# Designing a minibinder for plastocyanin

The target is a Sulfitobacter plastocyanin, from a family known for copper-based electron transfer. The binder is a helical protein of 72 residues.

Target sequence: MLKYSRKSALAFASALSLLASTAQAEEHVVLVLDGSYFPSLVYASPGDTIVFQNDSDNSQTVSGPEGSWTSGPMSPDAEYSLQLEETTPLTFSGEGSDGEMAEGEISYASAPGASE

Starting binder: MSIIEKLEKVAEEMDPGNKRFAKNVLKEGKRSIRKRIFKRMKEIAKKGPVPYSEPFQEFLELLEEFLKEEKQ

Modelled complex:
């Protein structure tokens, strides 16, 4: 019986290591187009990072409310990382080339389907 | 109904932010950009327990078909 228990214990230890990795701060990718974001609602936690990736062929800027933070102009394919804190404003926005406002939201609540 | 018309119809049922993004993908004229965006959308959708609605899931499936037709 030791041979079965040892193999099972090694598998459980590996699984625990993977679980510990998933407990670390996460990166959340937000795709940026001219005048829109995907996802437009990001479920995250304080300590996580949002990575904005400019997938358009134009310069894009993403900012927090009232300029609390800003990516500055991102060239095509550029990235900007925002580290989330408990005090980080939970919206972001940018103006598209047509004057349309892209808006996004961050939620520190669990995603609706994730826990239930 | 054309694949574009199907995509537009399904997009209208999505939440407002994702709807706007979906419409912008459809307006993007450069194939390399559309392919890149599609791959990244699929990666994001796979990543976590994000509760994408049924219209959004349909949009991703139709988008894959749309991108195949653009290669032709």
């Amino acid at each position: 019986m030791l041979k079965y228990s040892r193999k099972s214990a090694l598998a459980f230890a590996s699984a625990l290591s993977l679980l510990a990795s998933t407990a670390q701060a996460e990166e959340h990718v937000v795709l940026v187009l001219d005048g829109s974001y995907f996802p437009s609602l990001v479920y995250a936690s304080p300590g996580d990072t949002i990575v904005f990736q400019n997938d358009s062929d134009n310069s894009q800027t993403v900012s927090g409310p009232e300029g609390s933070w800003t990516s500055g102009p991102m060239s095509p394919d550029a990235e900007y990382s925002l580290q989330l804190e408990e005090t980080t404003p939970l919206t972001f926005s940018g103006e598209g080339s047509d004057g349309e406002m892209a808006e996004g939201e961050i939620s520190y609540a669990s995603a609706p389907g994730a826990s239930e | 109904m054309s694949i574009i018309e199907k995509l537009e119809k399904v997009a209208e049922e999505m939440d407002p932010g994702n709807k706007r993004f979906a419409k912008n993908v459809l307006k993007e004229g450069k194939r390399s950009i559309r392919k890149r965006i599609f791959k990244r959308m699929k990666e994001i959708a796979k990543k976590g327990p994000v509760p994408y609605s049924e219209p959004f899931q349909e949009f991703l499936e139709l988008l894959e078909e749309f991108l195949k037709e653009e290669k032709q």

The site spans several strands and loops. It includes the target's hydrophobic Val29, Leu31, Leu33 and Phe38, polar Ser36, Ser40 and Gln53, and acidic Asp55, Asp77 and Glu100.

All structures and binding changes here are computational predictions, not observations. Each design edits the running best, initially the starting binder, and is compared with it.

## Helices 3 and 4 against the target's strands

Would V25L+R40K be a step backward for this binder?

Result: No, a predicted step forward, and it becomes the running best. In helix 3, Lys40 keeps arginine's packing on target Leu31 and Asp55 and its salt bridge to Asp55, and adds a hydrogen bond to target Gln53. Leu25 in helix 2, like valine, only grazes target Leu33. The new bond may explain the gain, though neither edit is tested alone.

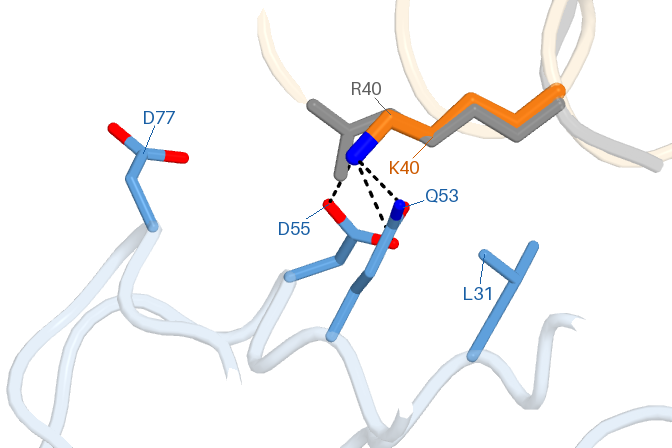
R40K beside target Leu31, Gln53, Asp55 and Asp77, with the old side chain gray, the new one orange and target residues blue. Dashes in these pictures mark polar contacts in a single prediction; the text goes by what most predictions agree on, which may be fewer bonds.

Weaker or stronger: the binder with K40Q+I44Q?

Result: Weaker, by prediction. Gln40 still bonds to target Gln53 but has no charge to pair with Asp55. In helix 3, Ile44 rests on target Val29, Leu31, Phe38 and Pro39; glutamine packs only on Phe38 and bonds to the Val29 backbone. That bond probably cannot repay the lost charge and hydrophobic cover.

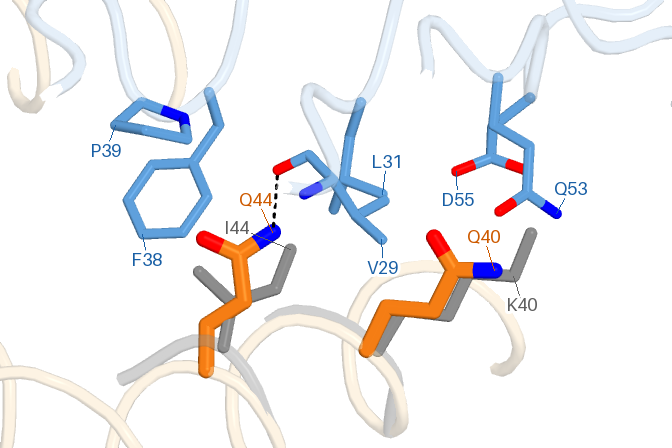
K40Q and I44Q with target Val29, Leu31, Phe38, Pro39, Gln53 and Asp55.

Does predicted binding get worse or better with D15S+F56L?

Result: Better, most likely, and both edits carry forward. Leu56 in helix 4 packs on target Phe38 as phenylalanine does, and the binder's loop position 15 hardly reaches target Ser40 either way. Elsewhere, binder Arg36 gains a salt bridge to target Asp55. The edited residues' own contacts do not explain the improvement.

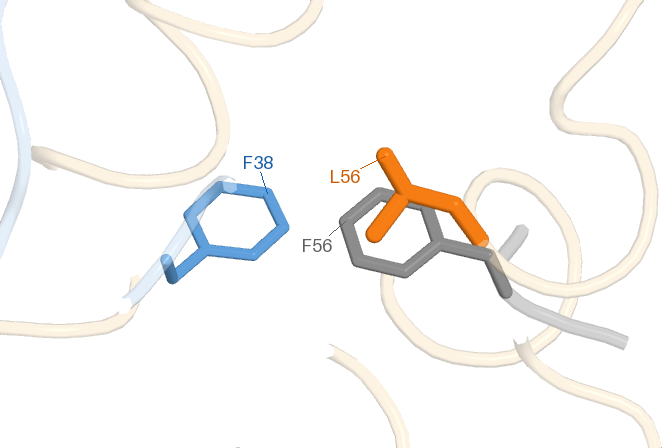
F56L next to target Phe38.

Consider I44A+Y52R. Does it raise, lower or preserve predicted binding?

Result: Lowers it. Alanine is too short to cover the target's Val29, Leu31, Phe38 and Pro39 as Ile44 does, and only brushes Phe38. The binder's loop position 52 has no lasting contact as tyrosine or arginine, so the uncovered hydrophobic patch is the likelier cause.

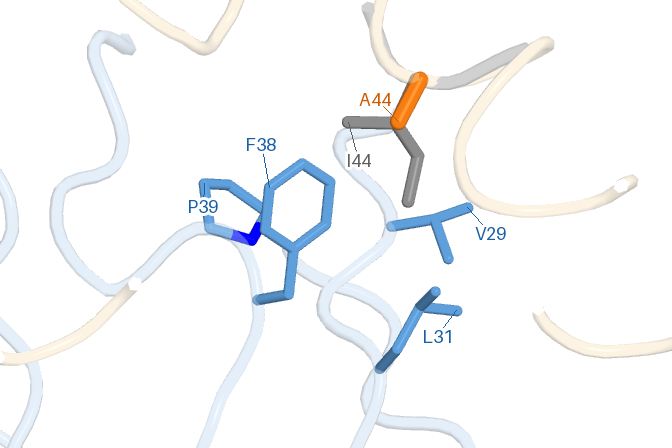
I44A over target Val29, Leu31, Phe38 and Pro39.

## Helix 2 and the flanks of the site

Is N18T+N24D a gain or a loss for predicted binding?

Result: Seemingly neither; a wash, so the running best stays. In helix 2, Thr18 still packs on target Phe38 but lacks asparagine's hydrogen bonds to Ser40. Asp24 keeps the bond to target Ser36, loses the one to the Asp34 backbone, and packs on Leu33. These polar contacts appear negotiable, at least in this combination.

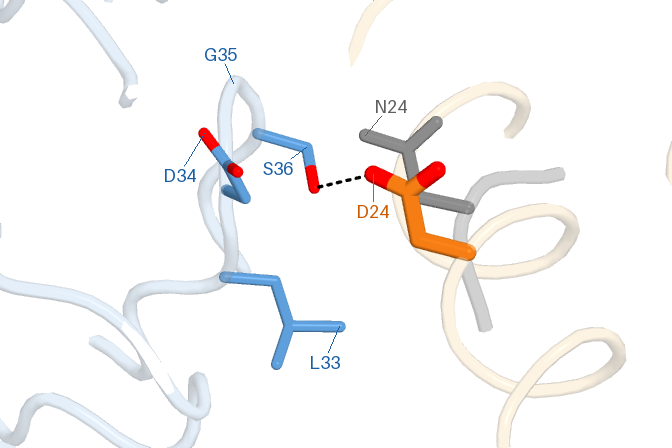
N24D near target Leu33, Asp34, Gly35 and Ser36.

Would I37A+L56Y set this binder back?

Result: No, the prediction is more like standing still, and neither edit is kept. Shortening Ile37 in helix 3 gives up packing on target Asp55, while Tyr56 maintains contact with target Phe38. Binder Lys30 and Ile33 pick up contacts with target Asp57, which may compensate.

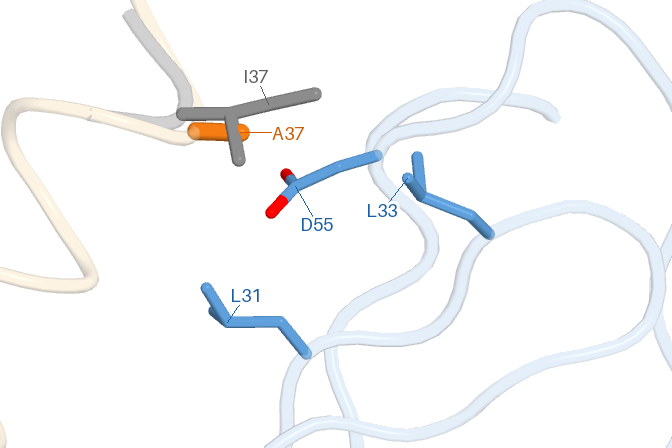
I37A near target Leu31, Leu33 and Asp55.

Weaker or stronger: the binder with R20K+K23Y?

Result: Stronger, as modelled, making this the running best. In helix 2, Lys20 retains arginine's salt bridge to target Glu100, bond to the Gly35 backbone and packing on Ser36. It adds a bond to the target's Met101 backbone and packing on Gly35 and Glu100. Binder position 23 makes no persistent contact before or after, but an indirect contribution from tyrosine remains possible.

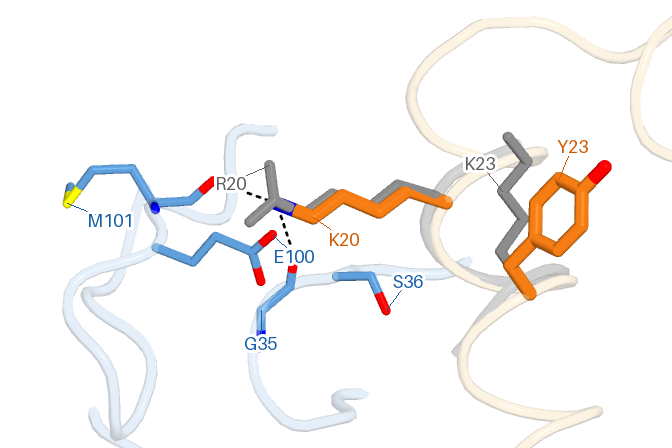
R20K and K23Y with target Gly35, Ser36, Glu100 and Met101.

## Gly17 and the binder's loop after helix 3

Does predicted binding get worse or better with G17K+V50G?

Result: Worse, most likely. Gly17 in helix 2 skims target Tyr37 and Ser40, whereas lysine packs on Ser40 and Glu103. Neighbouring binder Asn18 loses its bond to the target's Ser40 backbone, and Gly50 gives up valine's faint touch on target Glu116. Crowding at 17 or a looser loop at 50 could be responsible.

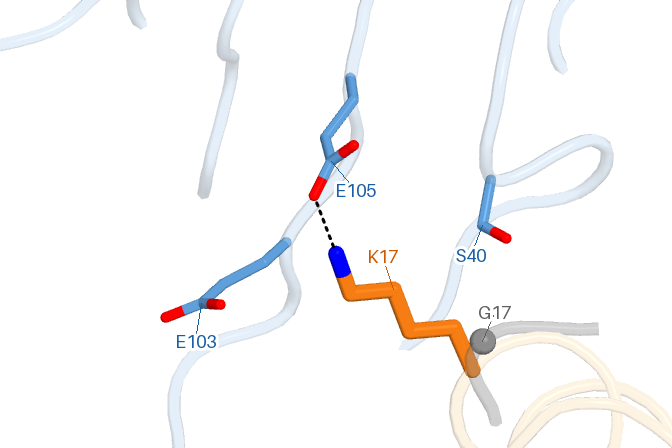
G17K beside target Ser40, Glu103 and Glu105.

Consider G17K+P51A. Does it raise, lower or preserve predicted binding?

Result: Lowers it. Lys17 again packs on target Ser40 and Glu103, and now forms a salt bridge with Glu105. Binder position 51 has no consistent contact as proline or alanine. The contacts do not explain the decline, though the shared edit casts suspicion on replacing Gly17.

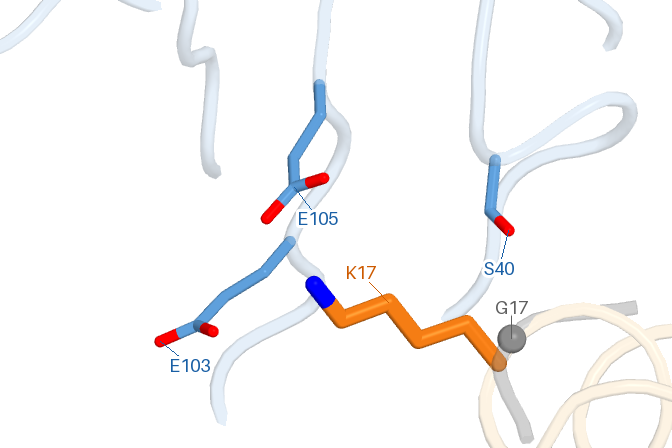
G17K with target Ser40, Glu103 and Glu105.

## Around target Phe38 and Gly35

Is F21Y+L56G a gain or a loss for predicted binding?

Result: Seemingly a large loss. In helix 2, Phe21 lies against target Leu31, Leu33, Ser36, Tyr37 and Phe38. Tyrosine keeps these contacts and adds Val32, but brings a polar hydroxyl into largely hydrophobic surroundings. Gly56 leaves target Phe38 and may destabilize helix 4. Binder Lys20 also loses its bonds to target Gly35 and Glu100. Either edit could be the cause.

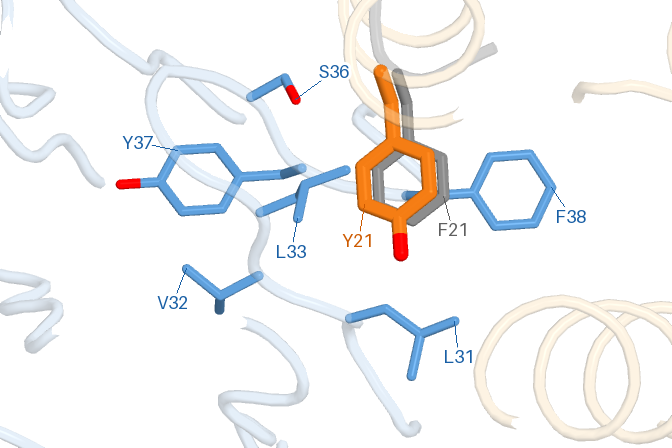
F21Y among target Leu31, Val32, Leu33, Ser36, Tyr37 and Phe38.

Would F21V+K40Q be a step backward?

Result: Yes, predicted binding worsens sharply. Val21 reaches only target Leu33 and Phe38, and Gln40 replaces the salt bridge to target Asp55 with a hydrogen bond. Binder Asn18 lets go of target Ser40, and binder Arg36 of target Asp77. The drop exceeds that of K40Q+I44Q, suggesting that the ring at 21 supports much of the interface.

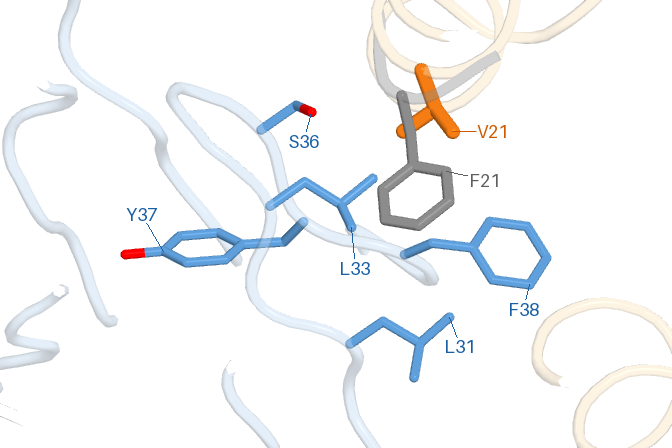
F21V among target Leu31, Leu33, Ser36, Tyr37 and Phe38.

Weaker or stronger: the binder with K20R+P51L?

Result: Neither, by prediction, and the running best stands. Arg20 keeps the salt bridge to target Glu100 and the backbone bonds to Gly35 and Met101, though it packs less widely than lysine. Leu51, like proline, makes no lasting contact. Either positive residue seems workable at 20, which cautions against crediting the earlier gain to lysine alone.

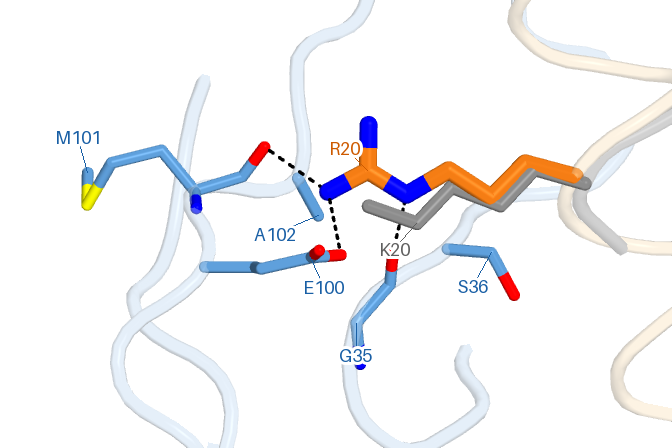
K20R near target Gly35, Ser36, Glu100 and Met101.

## The Asp55 side and the rest of the binding face

Does predicted binding get worse or better with L25G+K40Y?

Result: Much worse, most likely. No reliable bound arrangement emerges, so the new contacts are unknown. Tyrosine cannot reproduce Lys40's charge pairing with target Asp55, and although Leu25 scarcely meets the target, glycine there could destabilize helix 2. Both explanations are inferences from chemistry.

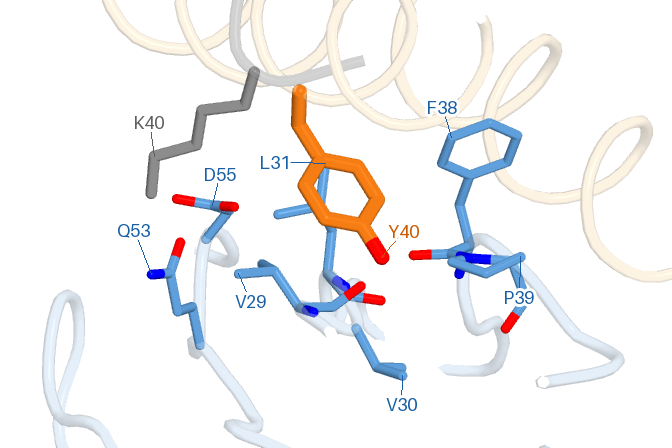
K40Y laid onto the earlier design's pose, near target Leu31, Phe38, Gln53 and Asp55.

Consider K40N+I44V. Does it raise, lower or preserve predicted binding?

Result: Lowers it. Asn40 packs on target Leu31 and hydrogen-bonds to Asp55, but loses the salt bridge and the Gln53 bond. Val44, a carbon smaller than isoleucine, no longer reaches target Pro39. Binder Lys20 also loses its salt bridge to target Glu100. Lost charge and reach probably both contribute.

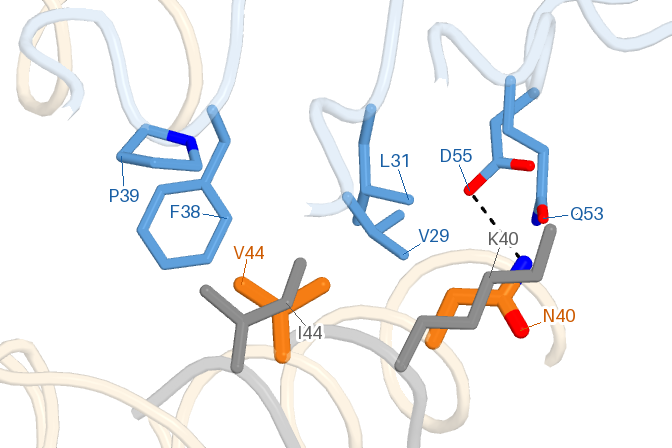
K40N and I44V with target Val29, Leu31, Phe38, Pro39, Gln53 and Asp55.

Is K20R+L56F a gain or a loss for predicted binding?

Result: Seemingly a loss. Arg20 again keeps lysine's polar contacts with less packing, and Phe56 meets target Phe38 as leucine does. Since K20R is tolerated alongside P51L, suspicion falls on Phe56, consistent with the gain from D15S+F56L. The contacts show no reason, and the tolerance of I37A+L56Y argues against a general ban on rings.

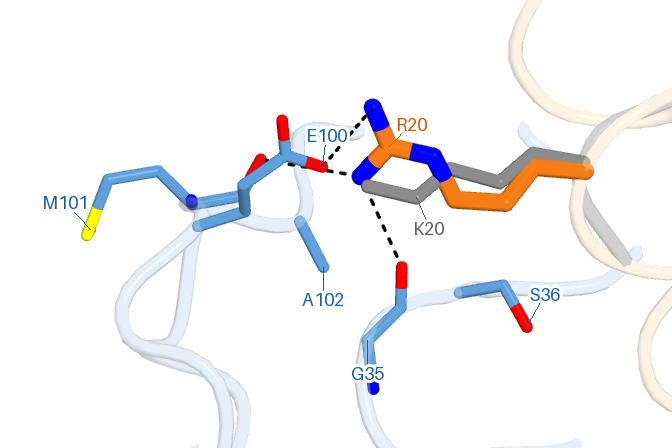
K20R beside target Gly35, Ser36, Glu100 and Met101.

Would K40T+V50A set this binder back?

Result: Yes, modelled binding worsens. Short, uncharged Thr40 keeps only the packing on target Leu31, abandoning Gln53 and Asp55. Ala50 loses just a glancing contact with target Glu116. Position 40 is the more evident explanation, although the loop edit may contribute.

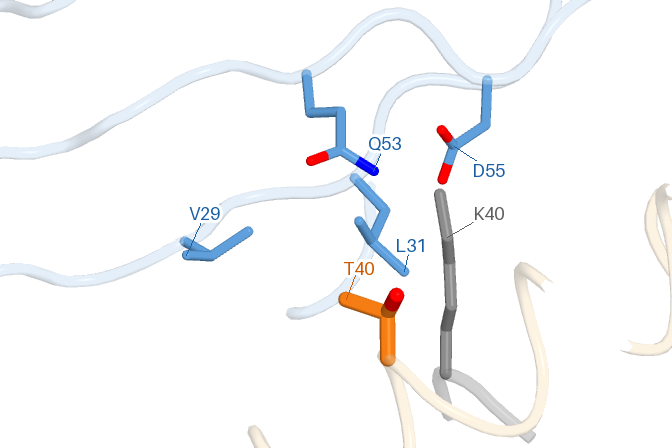
K40T near target Val29, Leu31, Gln53 and Asp55.

Weaker or stronger: the binder with F21L+P49M?

Result: Far weaker, by prediction. Leu21, like valine, holds only target Leu33 and Phe38, so hydrophobicity alone seems unable to replace the broad ring. In the binder's loop, Met49 trades proline's packing on target Tyr43 and Ala111 for His28, which may add to the cost. Binder Arg36 again loses its salt bridge to target Asp77.

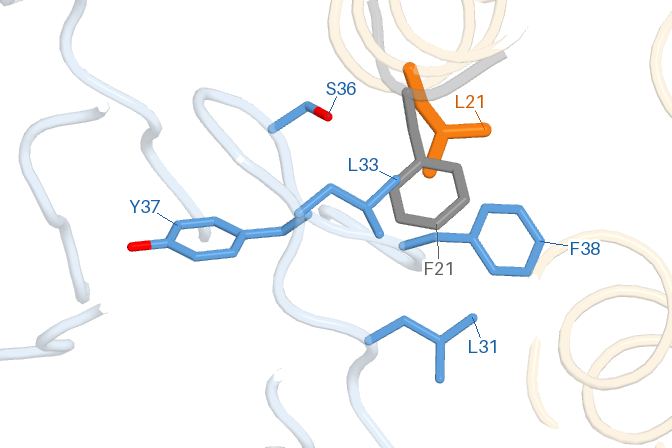
F21L among target Leu31, Leu33, Ser36, Tyr37 and Phe38.

Does predicted binding get worse or better with G17T+V50K?

Result: Worse, most likely. Thr17 packs on and hydrogen-bonds to target Ser40, while binder Asn18 loses its own bonds to that serine. Lys50 drifts from target Glu116 to graze Pro112 and Gly113. Because N18T+N24D sheds the same Ser40 bonds without a predicted penalty, their loss is an incomplete explanation.

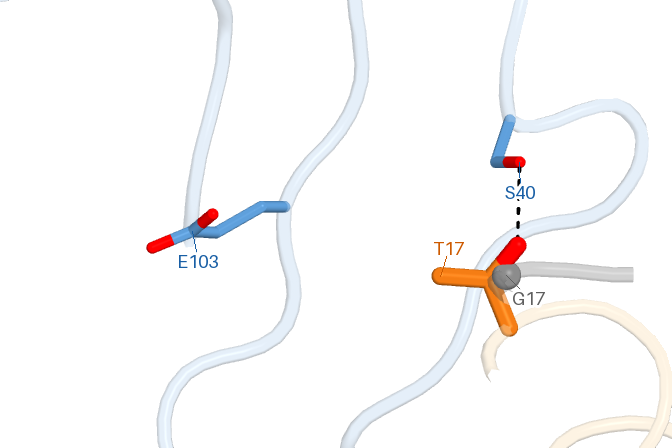
G17T beside target Ser40 and Glu103.

## What the target wants

The best design overall carries D15S+R20K+K23Y+V25L+R40K+F56L. It is predicted to bind far better than the starting binder, and its interface is modelled with confidence.

Final binder: MSIIEKLEKVAEEMSPGNKKFAYNLLKEGKRSIRKRIFKKMKEIAKKGPVPYSEPLQEFLELLEEFLKEEKQ

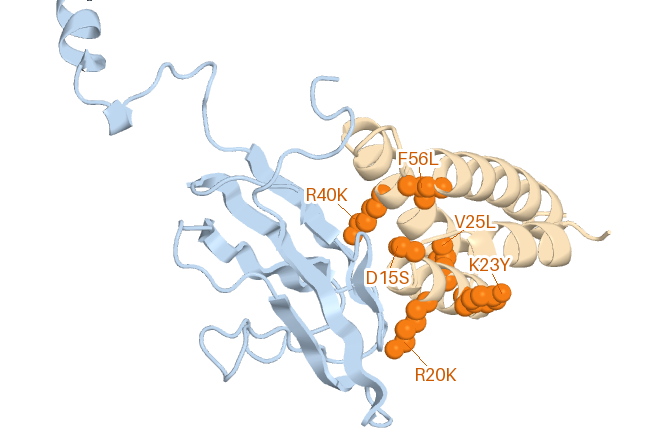
The whole final complex, with the target pale blue, the binder pale orange and side chains that differ from the start as orange spheres.

The predictions favor hydrophobic cover of the target's Val29, Leu31, Leu33 and Phe38. The binder supplies a broad nonpolar ring with Phe21 and a full-sized branched side chain with Ile44, while Met41 and Leu56 also pack on target Phe38. At 56, leucine appears preferable to phenylalanine, and tyrosine is tolerated in one pairing.

Around that core, they favor long, positive side chains facing the target's acids. Binder Lys40 reaches target Asp55 and Gln53, Lys20 or possibly arginine meets target Glu100, and binder Arg36 pairs with target Asp55 and Asp77. Binder Asn18, Asn24 and Ile37 seem more flexible in their requirements.

Since edits come in pairs, single-residue lessons remain inferences. With that caution, the predictions favor avoiding smaller side chains or tyrosine at binder position 21, smaller or polar ones at 44, uncharged ones at 40, and glycine at helical positions 25 and 56. They also favor leaving the binder's Gly17, Pro49 and Val50 alone, even where a replacement offers new contacts.